The target is a plasmid stabilization system protein from Actinomycetes.

Target sequence: MSCEIELRPAALRALKRVDRQDQPRIQGAIALLAADPRPPGAKALQGCDALRIRVGDYRTIYTVQDNRLLVIVVTLGHRREVDR

Starting antibody Fv, numbered sequentially along each chain: VH: EVQLVESGGGLVQPKGSLKLSCAASGFTFSKHYMNWVRQAPGKGLEWVARIESKTNNYVTYYADSVKDRFTISRDDSQSMLYLQMNNLKTEDTAMYYCVRSPRQYWGQGTSVTVSS VL: DIQMTQSPASLSASVGETVTITCRASGNIWLSLAWFQQKQGKSPQLLVYNANNLADGVPSRFSGSGSGTQYSLKINSLQPEDFGSYYCQHRVVLPPTFGGGTKLEIK

Structure prediction before any mutation:
């Protein structure tokens, strides 16, 4: 039983800005959340119900609604922006 | 088991009004985004409106074809979805479906005919 | 708005044949695509979500594929119960528009 993936507007905008050679890897990692929303590399964010996964230099922030079988991708970002 | 039961369809004259209802059961209604989708006789599917859950402040969205004429609303305490349709036109003639999202579930539909 | 162009509009096929229905989006929909089956006189039923995940209870002879702007639904070894209409829908942005539909008929 797999979750449906929903992309919020911020995540969609961020995906469009990802380097083209990285887009397939990031989209593939997001797609895998459908079958396994809490993979080994996922970490909970402090102070909220969000999780993150890393693919290369990018972090994807998402939430899981288990009772709705839904993964909501909230945003993603390049690690350099976070490190500022 | 999930159930969505639409009602309130019927025959109405142009420029008239009609209010559709959808009774939901078998799931936590208040947690789901809800939609109306319509299908004109012998035609394809057209998304009409969406209403968000309480967590997203019940924000509403409408297709351009119905904007300012239709109002989607919900009553979480009674697990009901509504569509108030005003200033009806012949092109609004369709089967209207109540649709839960995500993992979509569709009701059986209620028929609206707008004719002189 | 993202427009969905579905082809063919109608298709005749025999039981046992394999058919493919396609949808093209006017912009990238990032795998946010669903397929629905509507049998005559019935409401639509979800077949595929996330472009390639089968909904519960859908036979494995159905499969979804595609990426970017091009998506397909394939039905292997058609059965009598597969005849009806098929619709795609994107869910990447509002409005979540449908394709025009494909009517699949017995040859």
């Amino acid at each position: 039983m797999s979750c449906e993936i929903e992309l919020r507007p911020a995540a969609l905008r961020a995906l469009k800005r990802v380097d083209r050679q990285d887009q397939p890897r990031i989209q593939g990692a997001i797609a895998l959340l459908a079958a396994d929303p809490r993979p080994p590399g996922a970490k909970a964010l402090q102070g909220c119900d969000a999780l993150r996964i890393r693919v290369g230099d990018y972090r994807t922030i998402y939430t899981v609604q288990d009772n709705r079988l839904l993964v909501i991708v909230v945003t993603l970002g390049h690690r350099r922006e976070v490190d500022r | 088991e999930v159930q969505l039961v639409e009602s309130g369809g019927g025959l109405v004259q142009p420029k008239g009004s009609l209010k559709l209802s959808c009774a939901a059961s078998g799931f936590t209604f208040s947690k789901h985004y809800m939609n109306w989708v319509r299908q004109a006789p012998g035609k394809g599917l057209e998304w009409v409106a969406r209403i968000e859950s309480k967590t997203n402040n019940y924000v509403t969205y409408y297709a351009d074809s119905v904007k300012d004429r239709f109002t989607i609303s919900r009553d979480d305490s009674q697990s009901m979805l509504y569509l108030q349709m005003n200033n009806l036109k012949t092109e609004d003639t369709a089967m209207y479906y109540c649709v839960r999202s995500p993992r979509q579930y569709w009701g059986q539909g209620t028929s609206v005919t707008v004719s002189s | 708005d993202i427009q969905m162009t579905q082809s063919p509009a109608s298709l005749s096929a025999s039981v046992g044949e394999t058919v493919t229905i396609t949808c093209r989006a006017s912009g990238n929909i990032w795998l946010s695509l669903a397929w629905f089956q509507q049998k005559q006189g019935k409401s639509p039923q979800l077949l595929v979500y996330n472009a390639n995940n089968l909904a519960d209870g859908v036979p494995s002879r159905f499969s979804g594929s595609g990426s970017g702007t091009q998506y397909s639904l394939k039905i292997n070894s058609l059965q009598p119960e597969d005849f009806g209409s098929y619709y795609c829908q994107h869910r990447v942005v509002l409005p979540p528009t449908f394709g025009g539909g494909t009517k699949l008929e017995i040859k």

The structures and effects described here come from a structural model, so they are plausible predictions that no measurement has confirmed.

## Candidate 1: VH 32 and VL 30

What do VH H32L/VL W30F do to the starting design, our first template? The histidine in CDR-H1 grazes target R68, while the tryptophan in CDR-L1 lies against target L7, L12, L15, K16, Q23 and Q27.

Predicted affinity falls sharply. The pose shifts, VH L32 finds no lasting partner, and VL F30 loses target L12, K16 and Q23. The smaller ring may cover this mostly helical patch less well, though either replacement could be responsible.

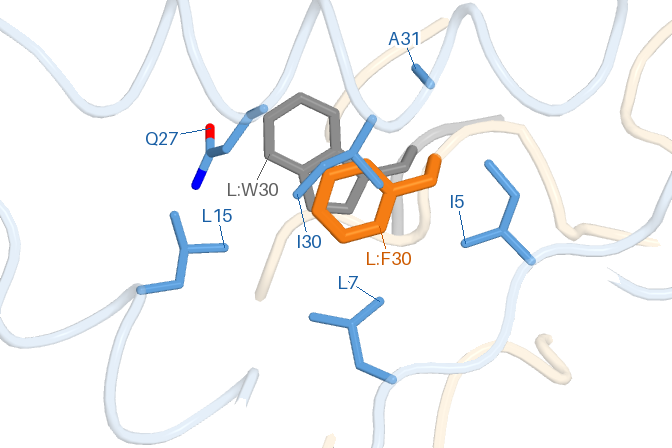
VL W30F near target L7, L15, Q27 and I30, with the old side chain (overlaid on the new pose) gray, the new one orange and the target blue. Dashes in these pictures mark polar contacts in a single prediction; the description keeps to bonds found in a majority of the models.

## Candidate 2: VH 33 and VL 31

How about VH Y33F/VL L31D? The tyrosine brushes target E6 and R68, and the leucine rests on target Q27.

Predicted affinity is about the same, so the template stays. In a shifted pose, VH F33 meets target Q65, L70 and I72, while VL D31 has no stable contact. Gains and losses may cancel.

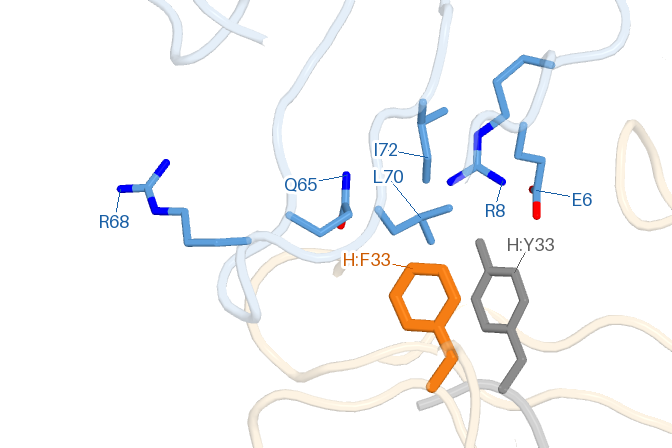
VH Y33F with target E6, Q65, L70 and I72.

## Candidate 3: VH 33 and 102

What happens with VH Y33W/P102L? The tyrosine sits at the edge of the interface, while the CDR-H3 proline nestles against target E4, R68 and L70.

The pair is predicted to diminish binding greatly. VH W33 reaches target R68 and L70, but VH L102 disengages and neighboring VH R103 loses its hydrogen bonds as the pose moves. Proline's rigidity may help position this loop.

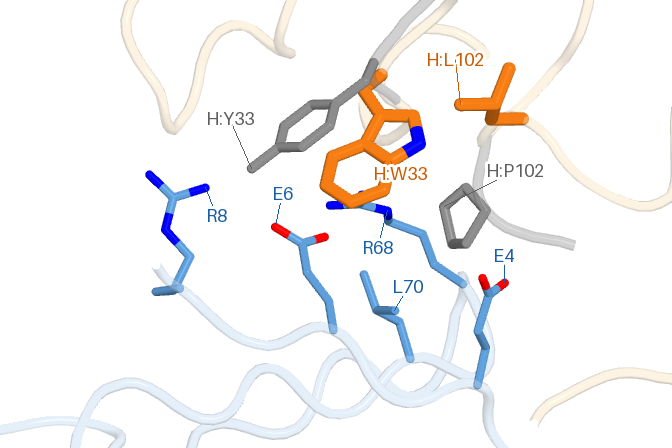
VH Y33W/P102L with target E4, R68 and L70.

## Candidate 4: VL 49 and 53

What follows from VL Y49K/N53S? The framework tyrosine lies over target S2 and E4 and hydrogen-bonds to the S2 backbone. The CDR-L2 asparagine skims target S2 and A34.

Predicted affinity is far lower. The model cannot place this binder reliably, so no contacts explain the drop.

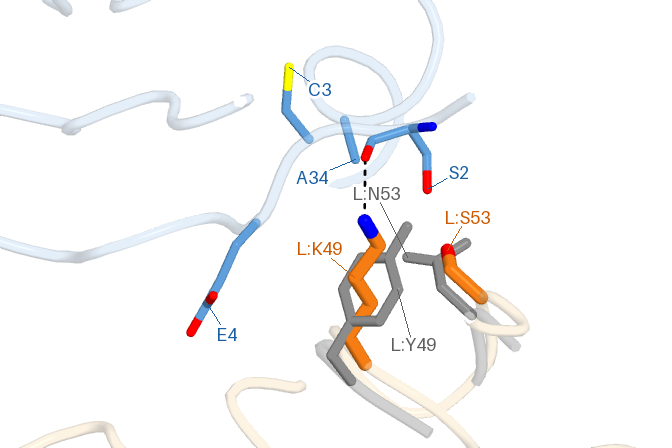
VL Y49K/N53S with target S2, E4 and A34.

## Candidate 5: VL 50 and 91

And VL N50Y/R91N? The CDR-L2 asparagine hydrogen-bonds to the backbone of target C3 and I5, and the CDR-L3 arginine forms a salt bridge with target E4.

Predicted affinity drops steeply, and the pose is again uncertain. Removing both polar anchors is a plausible cause, but their effects cannot be separated.

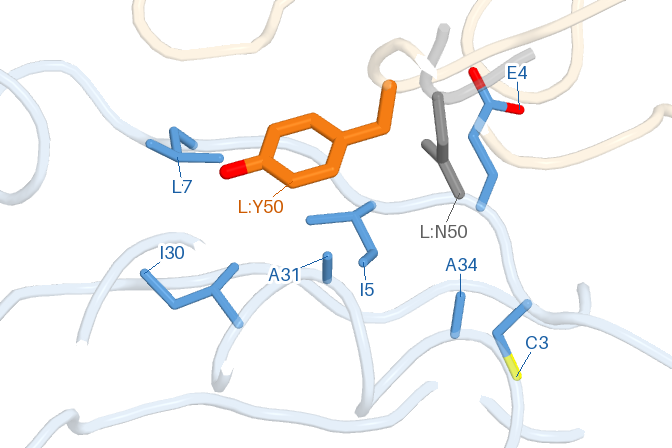
VL N50Y with target C3, E4 and I5.

## Candidate 6: VH 103

What does VH R103H do alone? This CDR-H3 arginine touches target L69 and hydrogen-bonds to the target S2 backbone, while its own backbone bonds to target E4.

The replacement is predicted to boost binding and enters the template. Histidine keeps those interactions, adds hydrogen bonds to the backbone of target E4 and L69, and touches target M1, as VL D56 now does too. A compact ring that can donate and accept hydrogen bonds seems well suited to these exposed backbone groups.

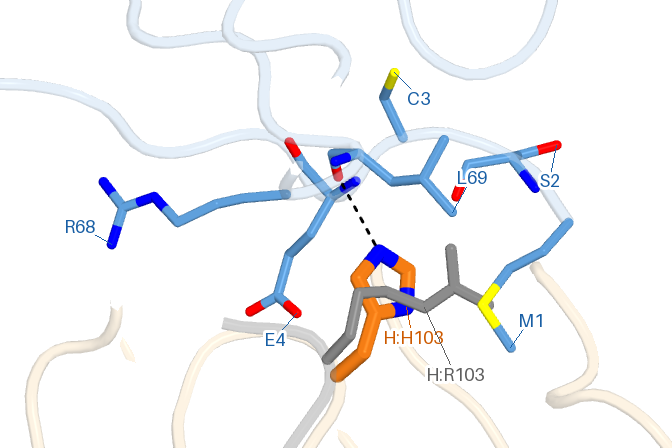
VH R103H with target M1, S2, E4 and L69.

## Candidate 7: VH 103 and VL 31

How does VH H103Y/VL L31Y compare? The histidine bonds to target S2, E4 and L69, and the leucine leans on target Q27.

Predicted affinity is much lower. VL Y31 still meets target Q27, but the pose shifts and VH Y103 only brushes target E4. Losing the histidine's hydrogen bonds is the likelier cause.

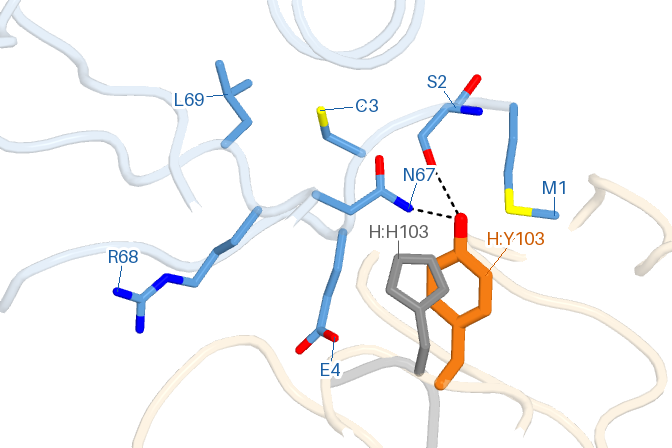
VH H103Y with target S2, E4 and L69.

## Candidate 8: VL 31

What if VL L31G removes the side chain resting on target Q27?

Predicted affinity falls. Glycine hardly reaches that residue, suggesting that leucine's contact helps in this pose. Glycine may also loosen the loop.

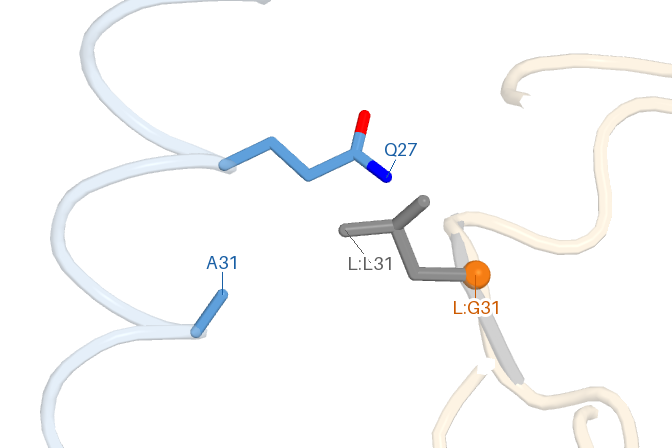
VL L31G with target Q27 and A31.

## Candidate 9: VH 32 and 33

What comes of VH H32Y/Y33R? In the current template, the histidine lies against target R68 and the tyrosine hydrogen-bonds to target E6.

Predicted affinity rises, and both replacements carry forward. VH Y32 keeps the contact with target R68, and VH R33 forms a salt bridge with target E6. Pairing opposite charges could explain the gain, although neither replacement is tested alone.

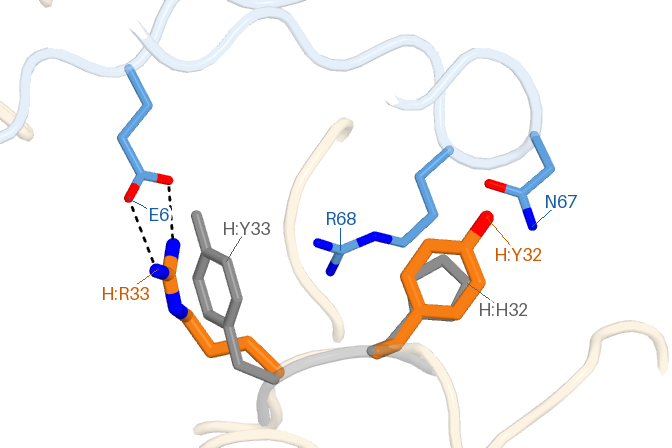
VH H32Y/Y33R with target E6 and R68.

## Candidate 10: VH 32 and 102

Where does VH Y32L/P102R lead? The tyrosine touches target R68, and the proline sits against target E4 and L70.

The pair is predicted to diminish binding. VH R102 gains a salt bridge with target E6, but VH L32 loses contact, and VH K31 and H103 each lose a hydrogen bond. As in candidate 3, removing proline may disturb the residue next door.

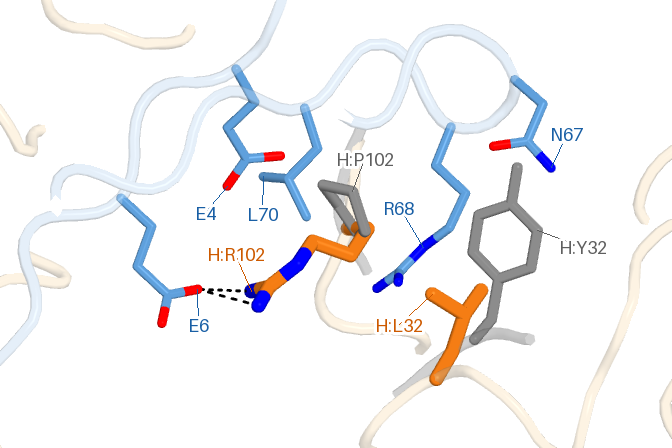
VH Y32L/P102R with target E4, E6, R68 and L70.

## Candidate 11: VL 30

What is the effect of VL W30V? The tryptophan spans target L7, L12, L15, K16 and Q23.

Predicted affinity plunges. Valine reaches only target L7 and Q27. Together with the earlier phenylalanine, this suggests that the patch needs tryptophan's broad, largely nonpolar surface.

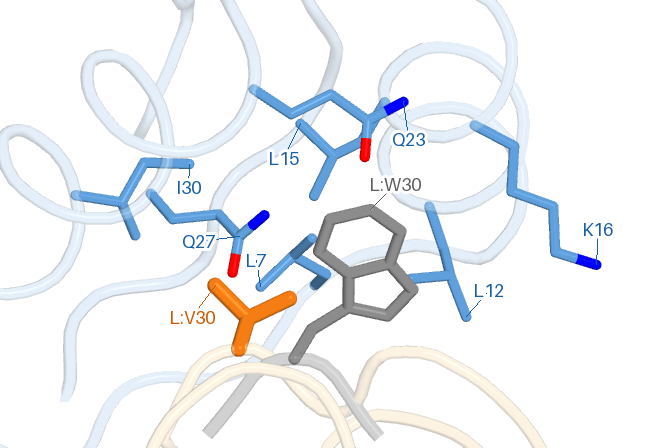
VL W30V with target L7, L12, L15, K16 and Q27.

## Candidate 12: VH 31 and VL 49

How does VH K31R/VL Y49R fare? The lysine's backbone hydrogen-bonds to target R68, and the tyrosine covers target S2 and E4, bonding to the S2 backbone.

Predicted affinity is lower. Those hydrogen bonds survive, and VH R31 adds contact with target N67, while VH H103 loses target M1. The contacts give no clear explanation, though the missing aromatic ring may matter.

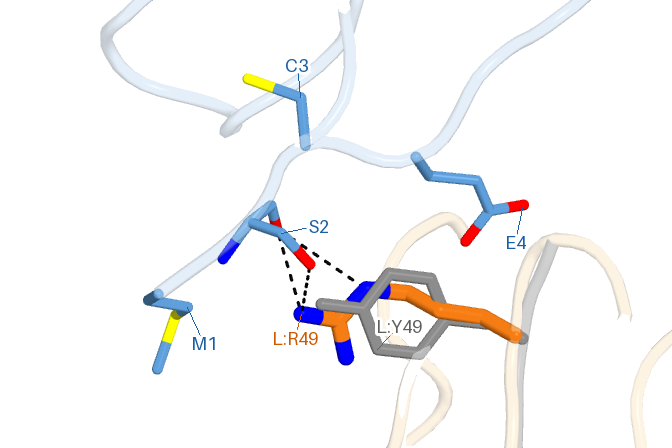
VL Y49R with target S2 and E4.

## Candidate 13: VH 32 and VL 49

What about VH Y32S/VL Y49F? The VH tyrosine rests on target R68, while the VL tyrosine lies over target S2 and E4 and bonds to the S2 backbone.

Predicted affinity is higher, making this the new template. VH S32 has no lasting contact, and VL F49 still covers target S2 and E4 without the hydrogen bond. Both lost interactions appear dispensable, but the contacts do not explain the gain.

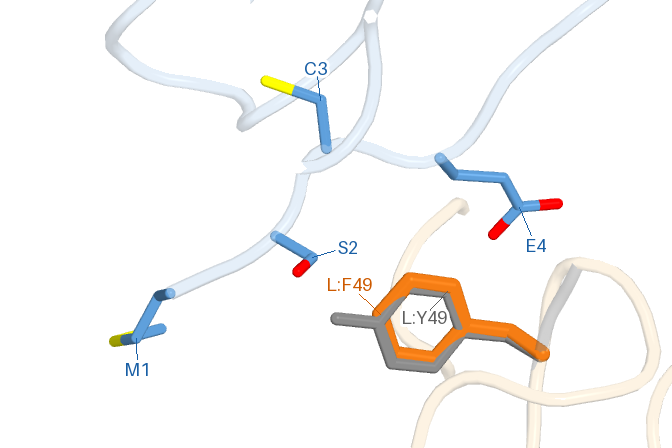
VL Y49F with target S2 and E4.

## Candidate 14: VL 50

What does VL N50T change? The asparagine touches target E4 and I5 and hydrogen-bonds to the backbone of target C3 and I5.

It is predicted to diminish binding severely. Threonine retains only a contact with target I5. Asparagine's amide can pair with donors and acceptors along a strand edge, which the shorter, branched threonine probably cannot match.

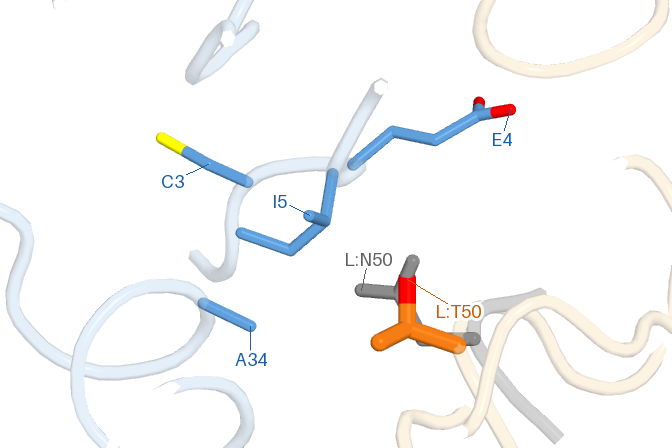
VL N50T with target C3, E4 and I5.

## Candidate 15: VH 101 and VL 53

What results from VH S101V/VL N53S? The CDR-H3 serine grazes target R68, and the asparagine grazes target S2 and A34.

Predicted affinity falls. Both new side chains remain peripheral, so direct contacts say little about why.

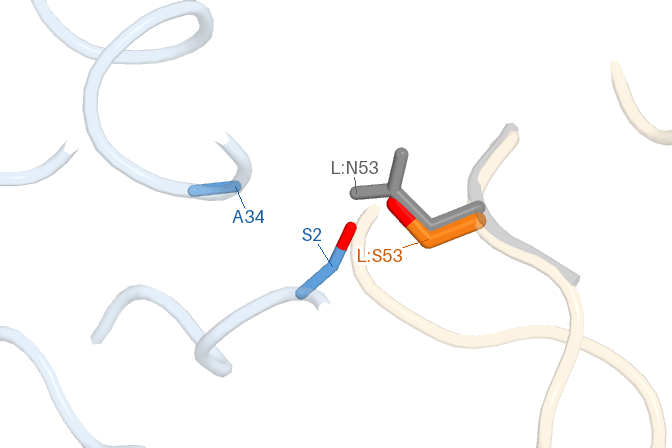
VL N53S with target S2 and A34.

## Candidate 16: VL 49

How does VL F49Q alter things? The phenylalanine lies across target S2 and E4.

Predicted affinity is lower. Glutamine touches target E4 and restores the hydrogen bond to the S2 backbone, but no longer covers S2. With the lysine and arginine results, this suggests that a flat ring matters more here than that bond.

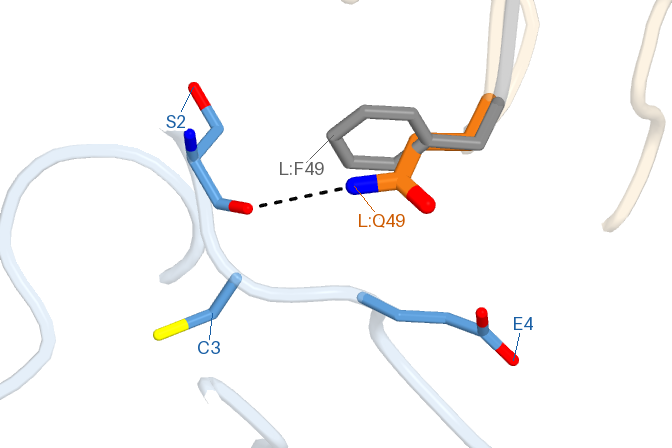
VL F49Q with target S2 and E4.

## Candidate 17: VL 31

What happens when VL L31E replaces the leucine against target Q27?

Predicted affinity falls a long way, although glutamate keeps that contact. The contacts do not explain this, and a simple charge penalty is doubtful because aspartate, paired with another replacement, was tolerated in candidate 2.

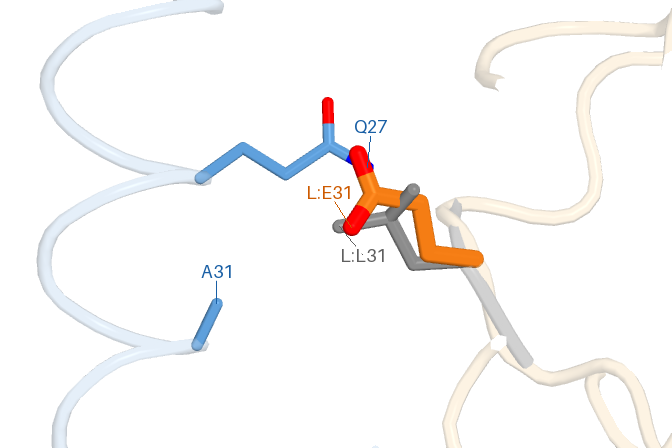
VL L31E with target Q27 and A31.

## What the predictions favor

The best design is candidate 13, with VH H32S/Y33R/R103H and VL Y49F. Its modeled interface is confident, and its predicted affinity is far higher than the starting design's.

Final sequence: VH: EVQLVESGGGLVQPKGSLKLSCAASGFTFSKSRMNWVRQAPGKGLEWVARIESKTNNYVTYYADSVKDRFTISRDDSQSMLYLQMNNLKTEDTAMYYCVRSPHQYWGQGTSVTVSS VL: DIQMTQSPASLSASVGETVTITCRASGNIWLSLAWFQQKQGKSPQLLVFNANNLADGVPSRFSGSGSGTQYSLKINSLQPEDFGSYYCQHRVVLPPTFGGGTKLEIK

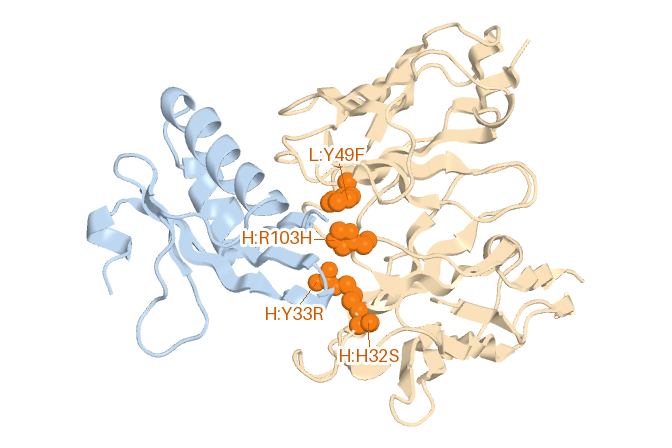
The final complex, with the target pale blue, the binder pale orange and the side chains that differ from the start as orange spheres.

Along the target's N-terminal strand, the predictions favor compact hydrogen-bonding side chains aimed at the backbone: VH H103 for target E4 and L69, and VL N50 for target C3 and I5. The best design also meets target E4 and E6 with the positive charges of VL R91 and VH R33, though the latter sits near the like charge of target R68.

Elsewhere, nonpolar surface is favored: the large ring of VL W30 on the patch around target L7, L12 and L15, VL L31 against target Q27, an aromatic ring at VL 49 over target S2 and E4, and VH P102 beside target L70. VH 32 needs no direct contact.

The predictions argue against shrinking VL W30, replacing VL N50 or VH P102, putting glycine or glutamate at VL 31, or swapping the ring at VL 49 for a flexible polar chain. An added salt bridge or hydrogen bond does not by itself ensure higher predicted affinity.